# Editing a minibinder against a UspA family protein

The surface this binder covers joins several short helical stretches to a loop that displays an aromatic ring and a leucine, with acidic and basic side chains nearby. It belongs to a UspA family nucleotide-binding protein from Methanonatronarchaeia. The 73-residue binder lays two helices against it.

Target sequence: MKVLAPVRYPILEQGRRTLIKAKEIALENEAELVILYVNLFQDGDDIKKIELRREVERLIDGYPAQYIIKEGFLVEEVILDEIVRQNPDLVVLGKNQESKWKRLLKSLIKTEANRYFPNVEKYIKDRADTEIIVVD

Starting binder: QFSKGMRLSQEELRRTKAFLQAATYNAAQEHKRLIEAGASEEAIREAKDFLDEVEDGYLDFLIFKLKQEAEEQ

In silico complex, binder last:
């Protein structure tokens, strides 16, 4: 089992809850945990992997995880690309990410192509079997 | 704005994406500039709202592009 947990820096209250929940699920299922830091170019931050890892390791009580930094301009696009790359069984999102993410997925699922799966929507729909957990 | 039934060439898709990325970057820099300058709360909020609108436009483009690619198959 593989759990993907996207995070933004600085890690605020919602980010902490999301990471703690992702670790709890991973621990309960003996799952592989992937921490995805989404680094937006427009933010101008130069986040070092060591600093991110140290802060996250504290929050998840040292649970083993893969730490990945990905860059982009739109959070939802970066997350979607990594879902494609990692093929996780579960993605854990904060409540603040839910509405835009649901709009993206609902739009892609609702097309008439749902019954005759186009190559792109079939690919995304195969990944949309990834369960999404939203943490308040 | 991306209307139903619209179709863009691959070059138009690339140009539109590049435009949206630049617009997102510029809106974010303006919001940050106003914060650092100690601008009024109203000015900062308006800049944030504009950045949010630009990001929504980018999301709309992503949805449009993925739907167009699906329909081509």
């Amino acid at each position: 089992m593989k759990v993907l947990a996207p995070v933004r820096y600085p890690i605020l209250e919602q980010g902490r809850r999301t990471l703690i929940k992702a670790k709890e699920i991973a621990l309960e299922n003996e799952a592989e945990l992937v921490i995805l830091y989404v680094n937006l170019f427009q933010d101008g931050d130069d986040i070092k992997k060591i600093e991110l890892r140290r802060e996250v390791e504290r929050l998840i009580d040292g649970y083993p995880a893969q730490y990945i930094i990905k860059e982009g301009f739109l959070v939802e696009e970066v997350i979607l690309d990594e879902i494609v790359r990692q093929n996780p069984d579960l993605v854990v999102l904060g409540k603040n990410q839910e509405s835009k993410w649901k709009r993206l997925l609902k739009s892609l699922i609702k097309t008439e192509a749902n019954r005759y799966f186009p190559n792109v929507e079939k690919y995304i729909k195969d990944r949309a079997d990834t369960e999404i957990i939203v943490v308040d | 704005q991306f209307s139903k039934g619209m179709r863009l060439s691959q070059e138009e898709l690339r140009r539109t994406k590049a435009f949206l990325q630049a617009a997102t970057y510029n809106a974010a820099q303006e919001h940050k500039r106003l914060i650092e300058a100690g601008a009024s709360e109203e000015a900062i909020r308006e800049a944030k709202d504009f950045l949010d609108e630009v990001e929504d436009g980018y999301l709309d483009f992503l949805i449009f592009k993925l739907k167009q690619e699906a329909e081509e198959q």

Every structure here is computed, and every verdict on binding rests on a prediction, not a measurement. Each variant is made from the baseline, the best design so far, and compared with it. Residues belong to the binder unless marked as the target's.

## Glu55Phe and Gln73Gly

Problem: What follows from Glu55Phe in helix 2 and Gln73Gly at the chain's end?

Solution: The pair is predicted to diminish binding sharply. In the baseline, Glu55 forms a salt bridge with target Lys100, while Gln73 only grazes target Asn119. The variant has no reliable pose, so neither edit can be singled out, and both are dropped.

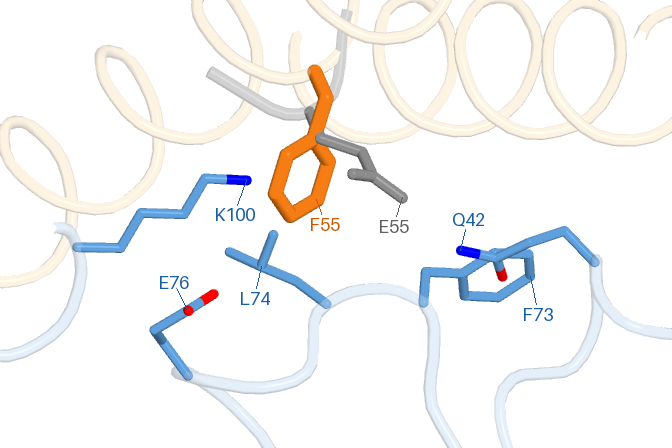
Glu55Phe laid onto the earlier pose near target Phe73, Leu74 and Lys100, with the old side chain gray, the new one orange and target residues blue. In every panel, a dashed line is a polar contact in that particular model; only those that persist from model to model count as bonds in the text.

## Leu62Lys, Ile63Phe and Glu69Ile

Problem: How does helix 2 take Leu62Lys, Ile63Phe and Glu69Ile?

Solution: They are expected to hurt badly. Baseline Leu62 and Ile63 both rest against target Leu104, while Glu69 has no lasting partner. No convincing complex emerges, perhaps because charge and extra bulk disrupt this hydrophobic patch. The baseline stands.

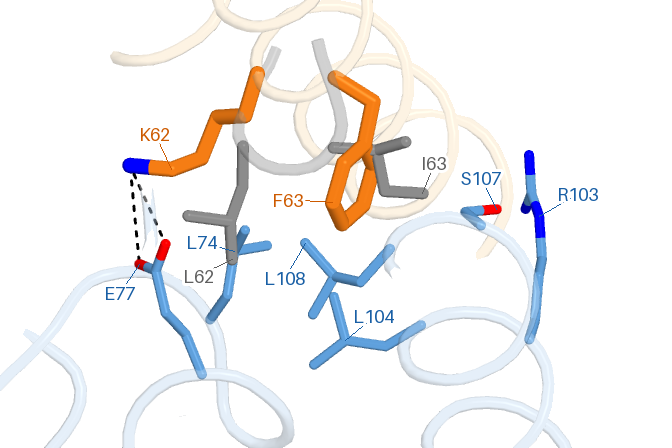
Ile63Phe and Leu62Lys near target Glu77, Leu104 and Ser107.

## Ala28Gln and Asp60Tyr

Problem: What do Ala28Gln in helix 1 and Asp60Tyr in helix 2 do?

Solution: Together they are predicted to diminish binding. Gln28 loses alanine's contact with target Gln42. The binder adopts a different pose, with Tyr60 against target Phe41 and Gln42, whereas Asp60 pairs with target Arg103. Either edit could drive the move, and neither is kept.

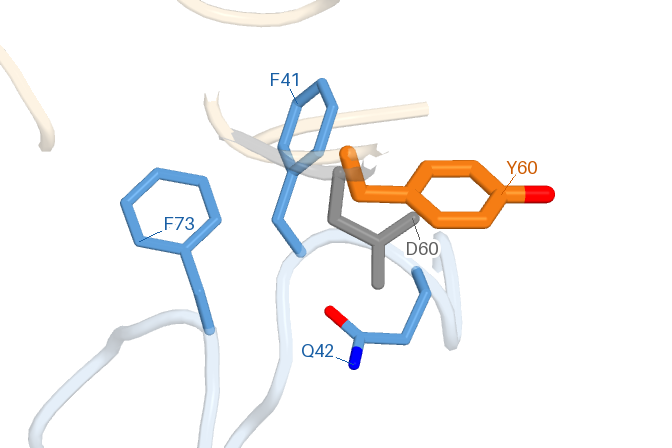
Asp60Tyr near target Phe41, Gln42 and Phe73, with the old binder laid onto the new pose.

## Lys67Leu

Problem: Does Lys67Leu, late in helix 2, make a difference?

Solution: Predicted binding is about the same. Lysine hydrogen-bonds to target Ser107 and touches target Thr111. Leucine meets target Leu108 instead, and Leu62 loses target Leu104. The gains and losses may cancel, and Lys67 stays.

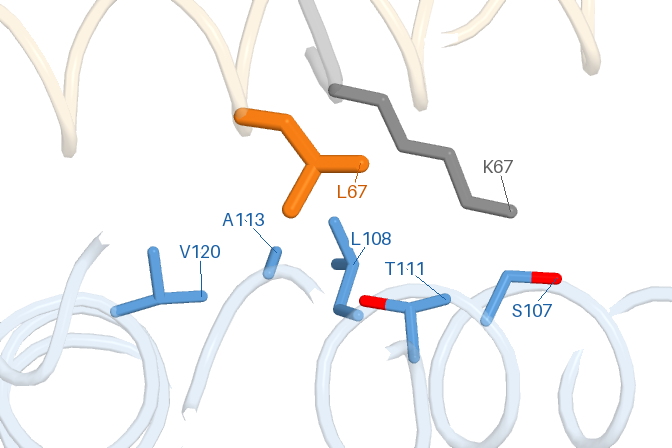
Lys67Leu beside target Ser107, Leu108 and Thr111.

## Gln73Leu

Problem: What happens with Gln73Leu in the binder's tail?

Solution: The edit is expected to be neutral. A glancing contact with target Asn119 becomes one with target Val120, and Leu59 picks up target Glu76. The tail seems too loosely engaged to matter here, so Gln73 remains.

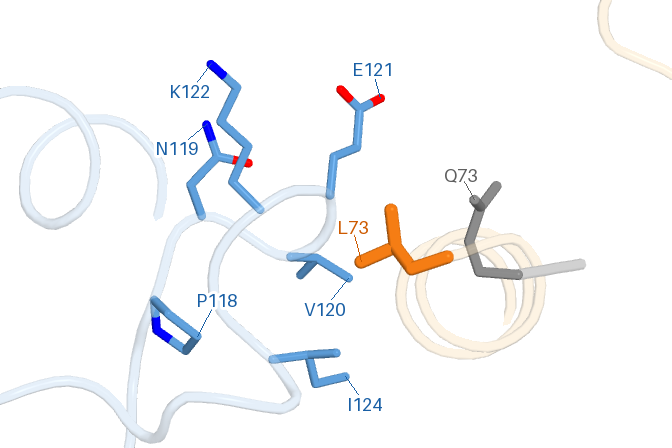
Gln73Leu near target Asn119 and Val120.

## Leu66Arg

Problem: What is the effect of Leu66Arg in helix 2?

Solution: This edit is expected to hurt severely. Leu66 lies against target Leu108, and with arginine the binder cannot be placed with confidence. A long, charged side chain probably suits this nonpolar spot poorly. Leucine is retained.

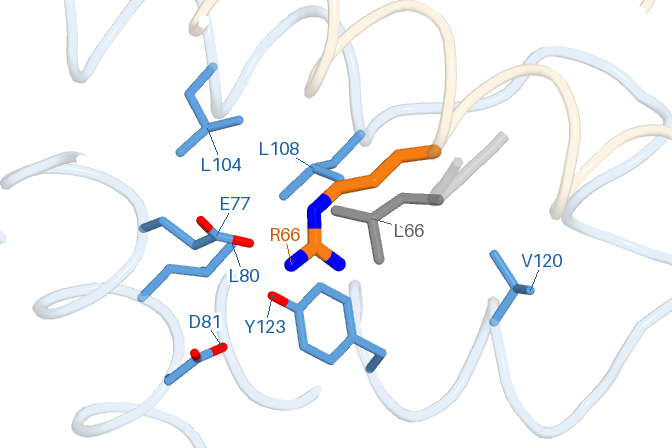
Leu66Arg among target Leu80, Leu104 and Leu108.

## Glu55Gln

Problem: How does Glu55Gln, an acid-to-amide edit in helix 2, fare?

Solution: It is predicted to boost binding. The salt bridge with target Lys100 gives way to light contacts with that residue and target Gln42, Phe73 and Leu74. Meanwhile, Lys32 gains a hydrogen bond to the backbone of target Gln42 and leans on target Asp43. A neutral amide may sit more easily beside the hydrophobic loop, though the contacts do not settle this. The variant becomes the baseline.

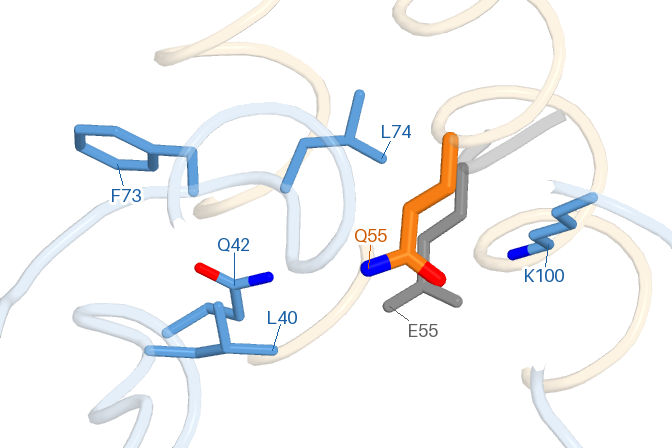
Glu55Gln near target Gln42, Phe73, Leu74 and Lys100.

## Gln21Ala, Ala28Gly and Leu59Phe

Problem: What comes of Gln21Ala and Ala28Gly in helix 1, with Leu59Phe in helix 2?

Solution: The set is predicted to diminish binding greatly. Ala21 still meets target Phe73, and Phe59 trades target Leu74 for Glu76 and Leu104. Gly28, however, scarcely reaches target Gln42, and Tyr25, Gln29 and Lys32 lose contacts there too, although Leu51 and Gln55 gain some. Glycine may loosen helix 1, but its role is not isolated. Nothing carries forward.

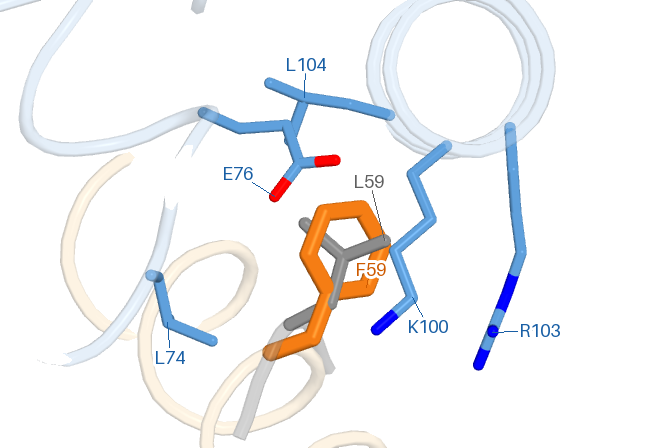
Leu59Phe near target Glu76, Lys100, Arg103 and Leu104.

## Ala28Gln, Lys32Gly and Asp56Pro

Problem: How do Ala28Gln and Lys32Gly in helix 1 combine with Asp56Pro in helix 2?

Solution: They are expected to hurt a great deal. The pose changes, and the edited positions lose their hold on target Gln42, Asp43 and Arg103. Glycine and proline both tend to destabilize helices, which may add to the loss. The baseline is unchanged.

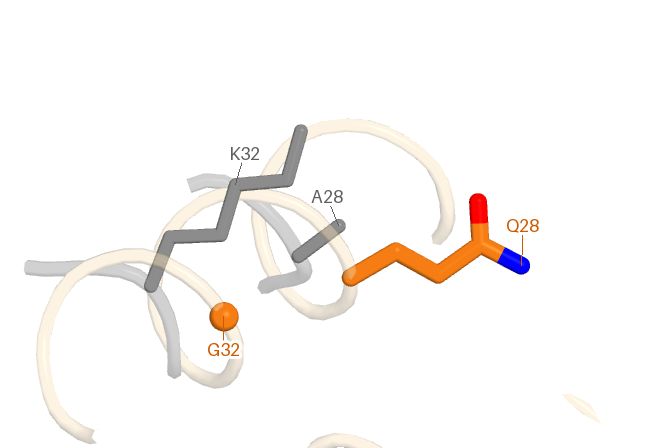
Lys32Gly and Ala28Gln, with the old binder laid onto the new pose and no target residue close enough to draw.

## Thr24Met, Gln55Tyr and Asp60Asn

Problem: What results from Thr24Met in helix 1, with Gln55Tyr and Asp60Asn in helix 2?

Solution: These edits are predicted to diminish binding. Met24 adds target Phe73, and Tyr55 hydrogen-bonds to target Glu76 and the backbone of target Val75. But uncharged Asn60 gives up the salt bridge with target Arg103, Lys17 loses its bridge to target Glu77, and Lys32 loses its bonds to the target backbone. The losses apparently outweigh the gains, and the edits are dropped.

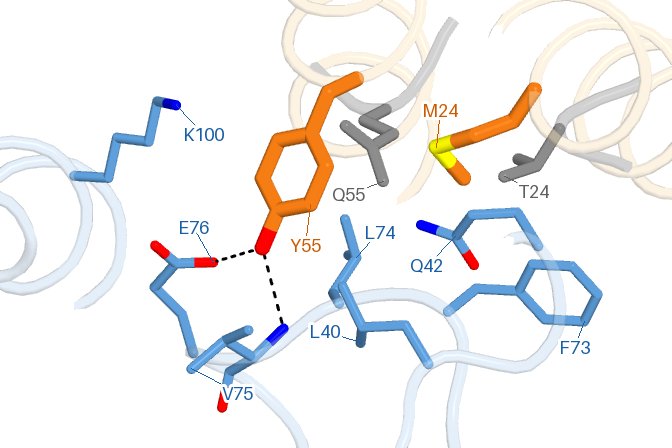
Gln55Tyr and Thr24Met near target Gln42, Phe73, Val75 and Glu76.

## Lys17Arg and Leu59Ala

Problem: What do Lys17Arg in helix 1 and Leu59Ala in helix 2 bring?

Solution: The pair is expected to hurt. Arg17 preserves the salt bridge with target Glu77. Leu59 spans target Leu74, Lys100 and Arg103, but alanine only brushes the first, and Leu66 and Lys67 also lose contacts. The missing bulk is the likelier cause. Neither edit is adopted.

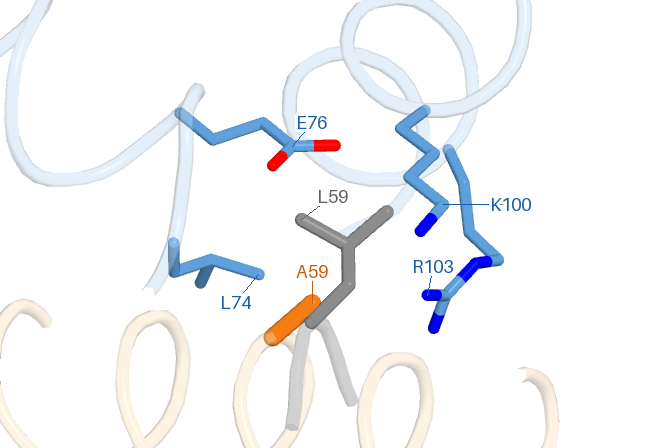
Leu59Ala near target Leu74, Lys100 and Arg103.

## Lys17Arg, Gln55Glu and Leu66Ala

Problem: How does Lys17Arg fare alongside Gln55Glu and Leu66Ala in helix 2?

Solution: Little change in binding is predicted. Arg17 pairs with target Glu77, Glu55 restores the bridge to target Lys100, and Ala66 touches target Tyr123 instead of Leu108. Position 66 thus seems to tolerate a small nonpolar residue. The contacts do not explain why undoing Glu55Gln carries no net cost here. The baseline holds.

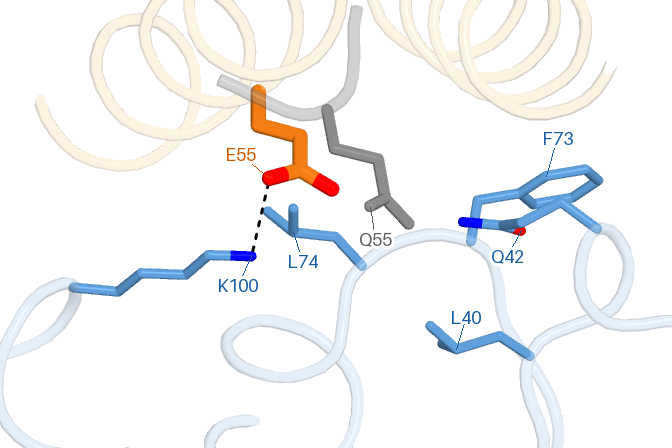
Gln55Glu near target Phe73, Leu74 and Lys100.

## Gln21Lys

Problem: Does Gln21Lys in helix 1 alter anything?

Solution: It is expected neither to help nor to hurt. Lysine lies against target Phe73 as glutamine does, probably through its carbon chain. Thr24 and Tyr58 also reach that ring, while Tyr25 loses target Phe41. Gln21 stays.

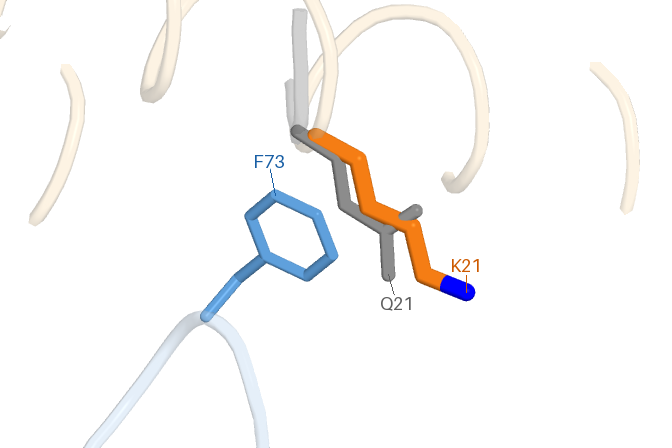
Gln21Lys beside target Phe73.

## Lys17Arg and Ala70Ile

Problem: What does Lys17Arg do together with Ala70Ile, near the end of helix 2?

Solution: The combination is expected to help. Arg17 maintains the bridge to target Glu77. Ala70 has no stable partner, but the larger isoleucine reaches target Val120 and Tyr123. This added hydrophobic contact plausibly drives the gain, though it is not tested alone. Both edits enter the baseline.

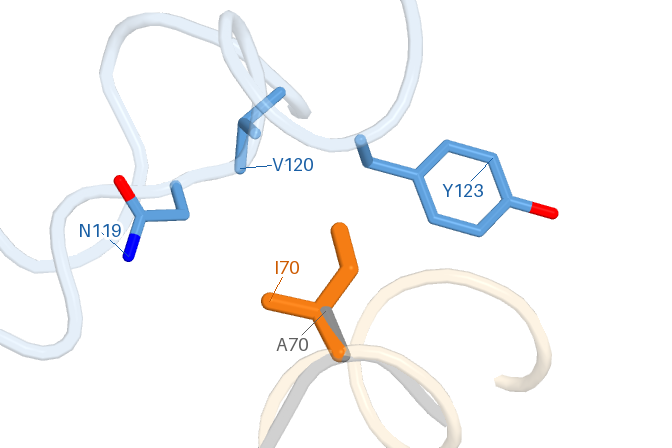
Ala70Ile near target Asn119, Val120 and Tyr123.

## Tyr25Phe, Tyr58Met and Glu69Ser

Problem: What follows from Tyr25Phe in helix 1, with Tyr58Met and Glu69Ser in helix 2?

Solution: The variant is predicted to diminish binding. Phe25 keeps target Phe41 and Gln42, and position 69 remains unengaged. Met58 touches target Phe73 and Leu74 but loses tyrosine's hydrogen bond to target Glu77, the most evident suspect. All three edits are set aside.

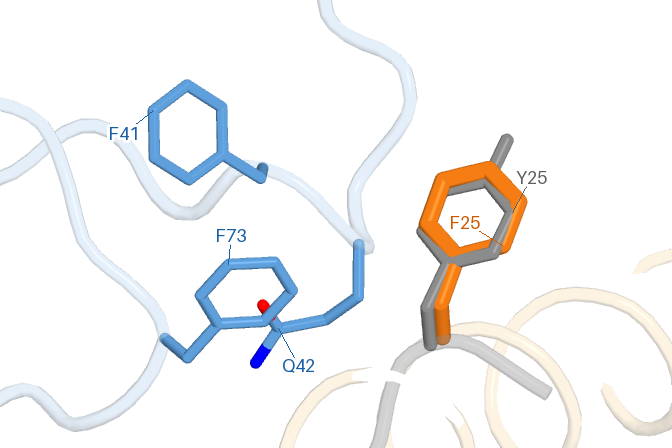
Tyr25Phe beside target Phe41, Gln42 and Phe73.

## Leu20Phe, Leu59Phe and Lys65Arg

Problem: How does the binder respond to Leu20Phe in helix 1, with Leu59Phe and Lys65Arg in helix 2?

Solution: These edits are predicted to boost binding. Position 20 has no lasting target contact either way. Phe59 keeps target Glu76, Lys100 and Arg103 and adds Leu104. Arg65 turns a faint contact with target Glu77 into a salt bridge, while Asp56 loses its bonds to target Arg103. Leu59Phe also appears in a much poorer variant, so its value may depend on its companions. All three edits are kept.

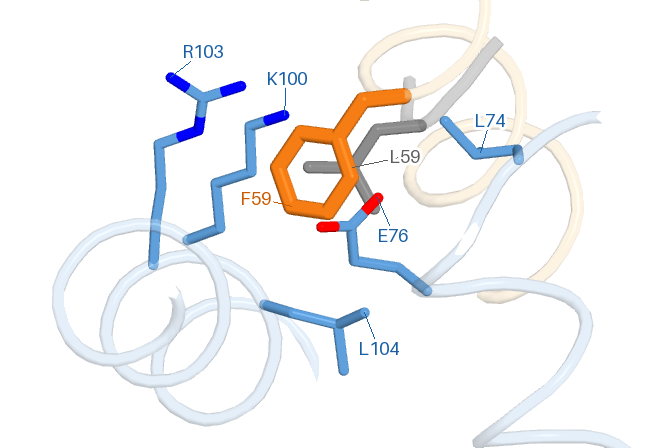
Leu59Phe among target Glu76, Lys100, Arg103 and Leu104.

## The resulting design and the target's preferences

The best design overall carries Lys17Arg, Leu20Phe, Glu55Gln, Leu59Phe, Lys65Arg and Ala70Ile. It is predicted to bind far better than the start, with a confidently modelled interface.

Final binder: QFSKGMRLSQEELRRTRAFFQAATYNAAQEHKRLIEAGASEEAIREAKDFLDEVQDGYFDFLIFRLKQEIEEQ

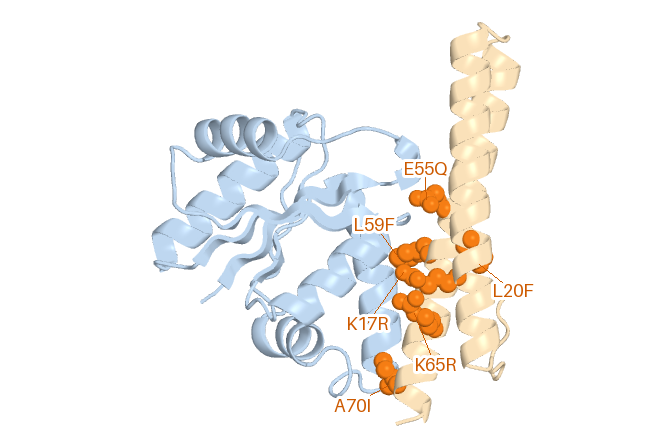
The whole final complex, with the target pale blue, the binder pale orange and side chains that differ from the start as orange spheres.

The predictions favor a nonpolar stripe along helix 2. A large side chain at position 59 and Ile63 cover target Leu104, Leu62 meets target Leu74, and Leu66 lies against target Leu80 and Leu108. Ile70 also settles against target Leu108 in the final model.

Around this stripe, they favor complementary polar groups. Arg17, Arg65 and the Tyr58 hydroxyl engage target Glu77, Asp60 pairs with target Arg103, and neutral Gln55 hydrogen-bonds to the backbone of target Phe73. On helix 1, Gln21, Thr24 and Tyr25 cover that residue's ring. Small Ala28 sits against target Gln42, whose backbone bonds to Gln29 and Lys32.

The clearest thing to avoid is arginine at position 66. On weaker evidence from combined edits, the predictions also disfavor lysine at 62, aromatic rings at 55 or 63, alanine at 59, glutamine at 28, losing Tyr58 or Asp60, and glycine or proline within the helices.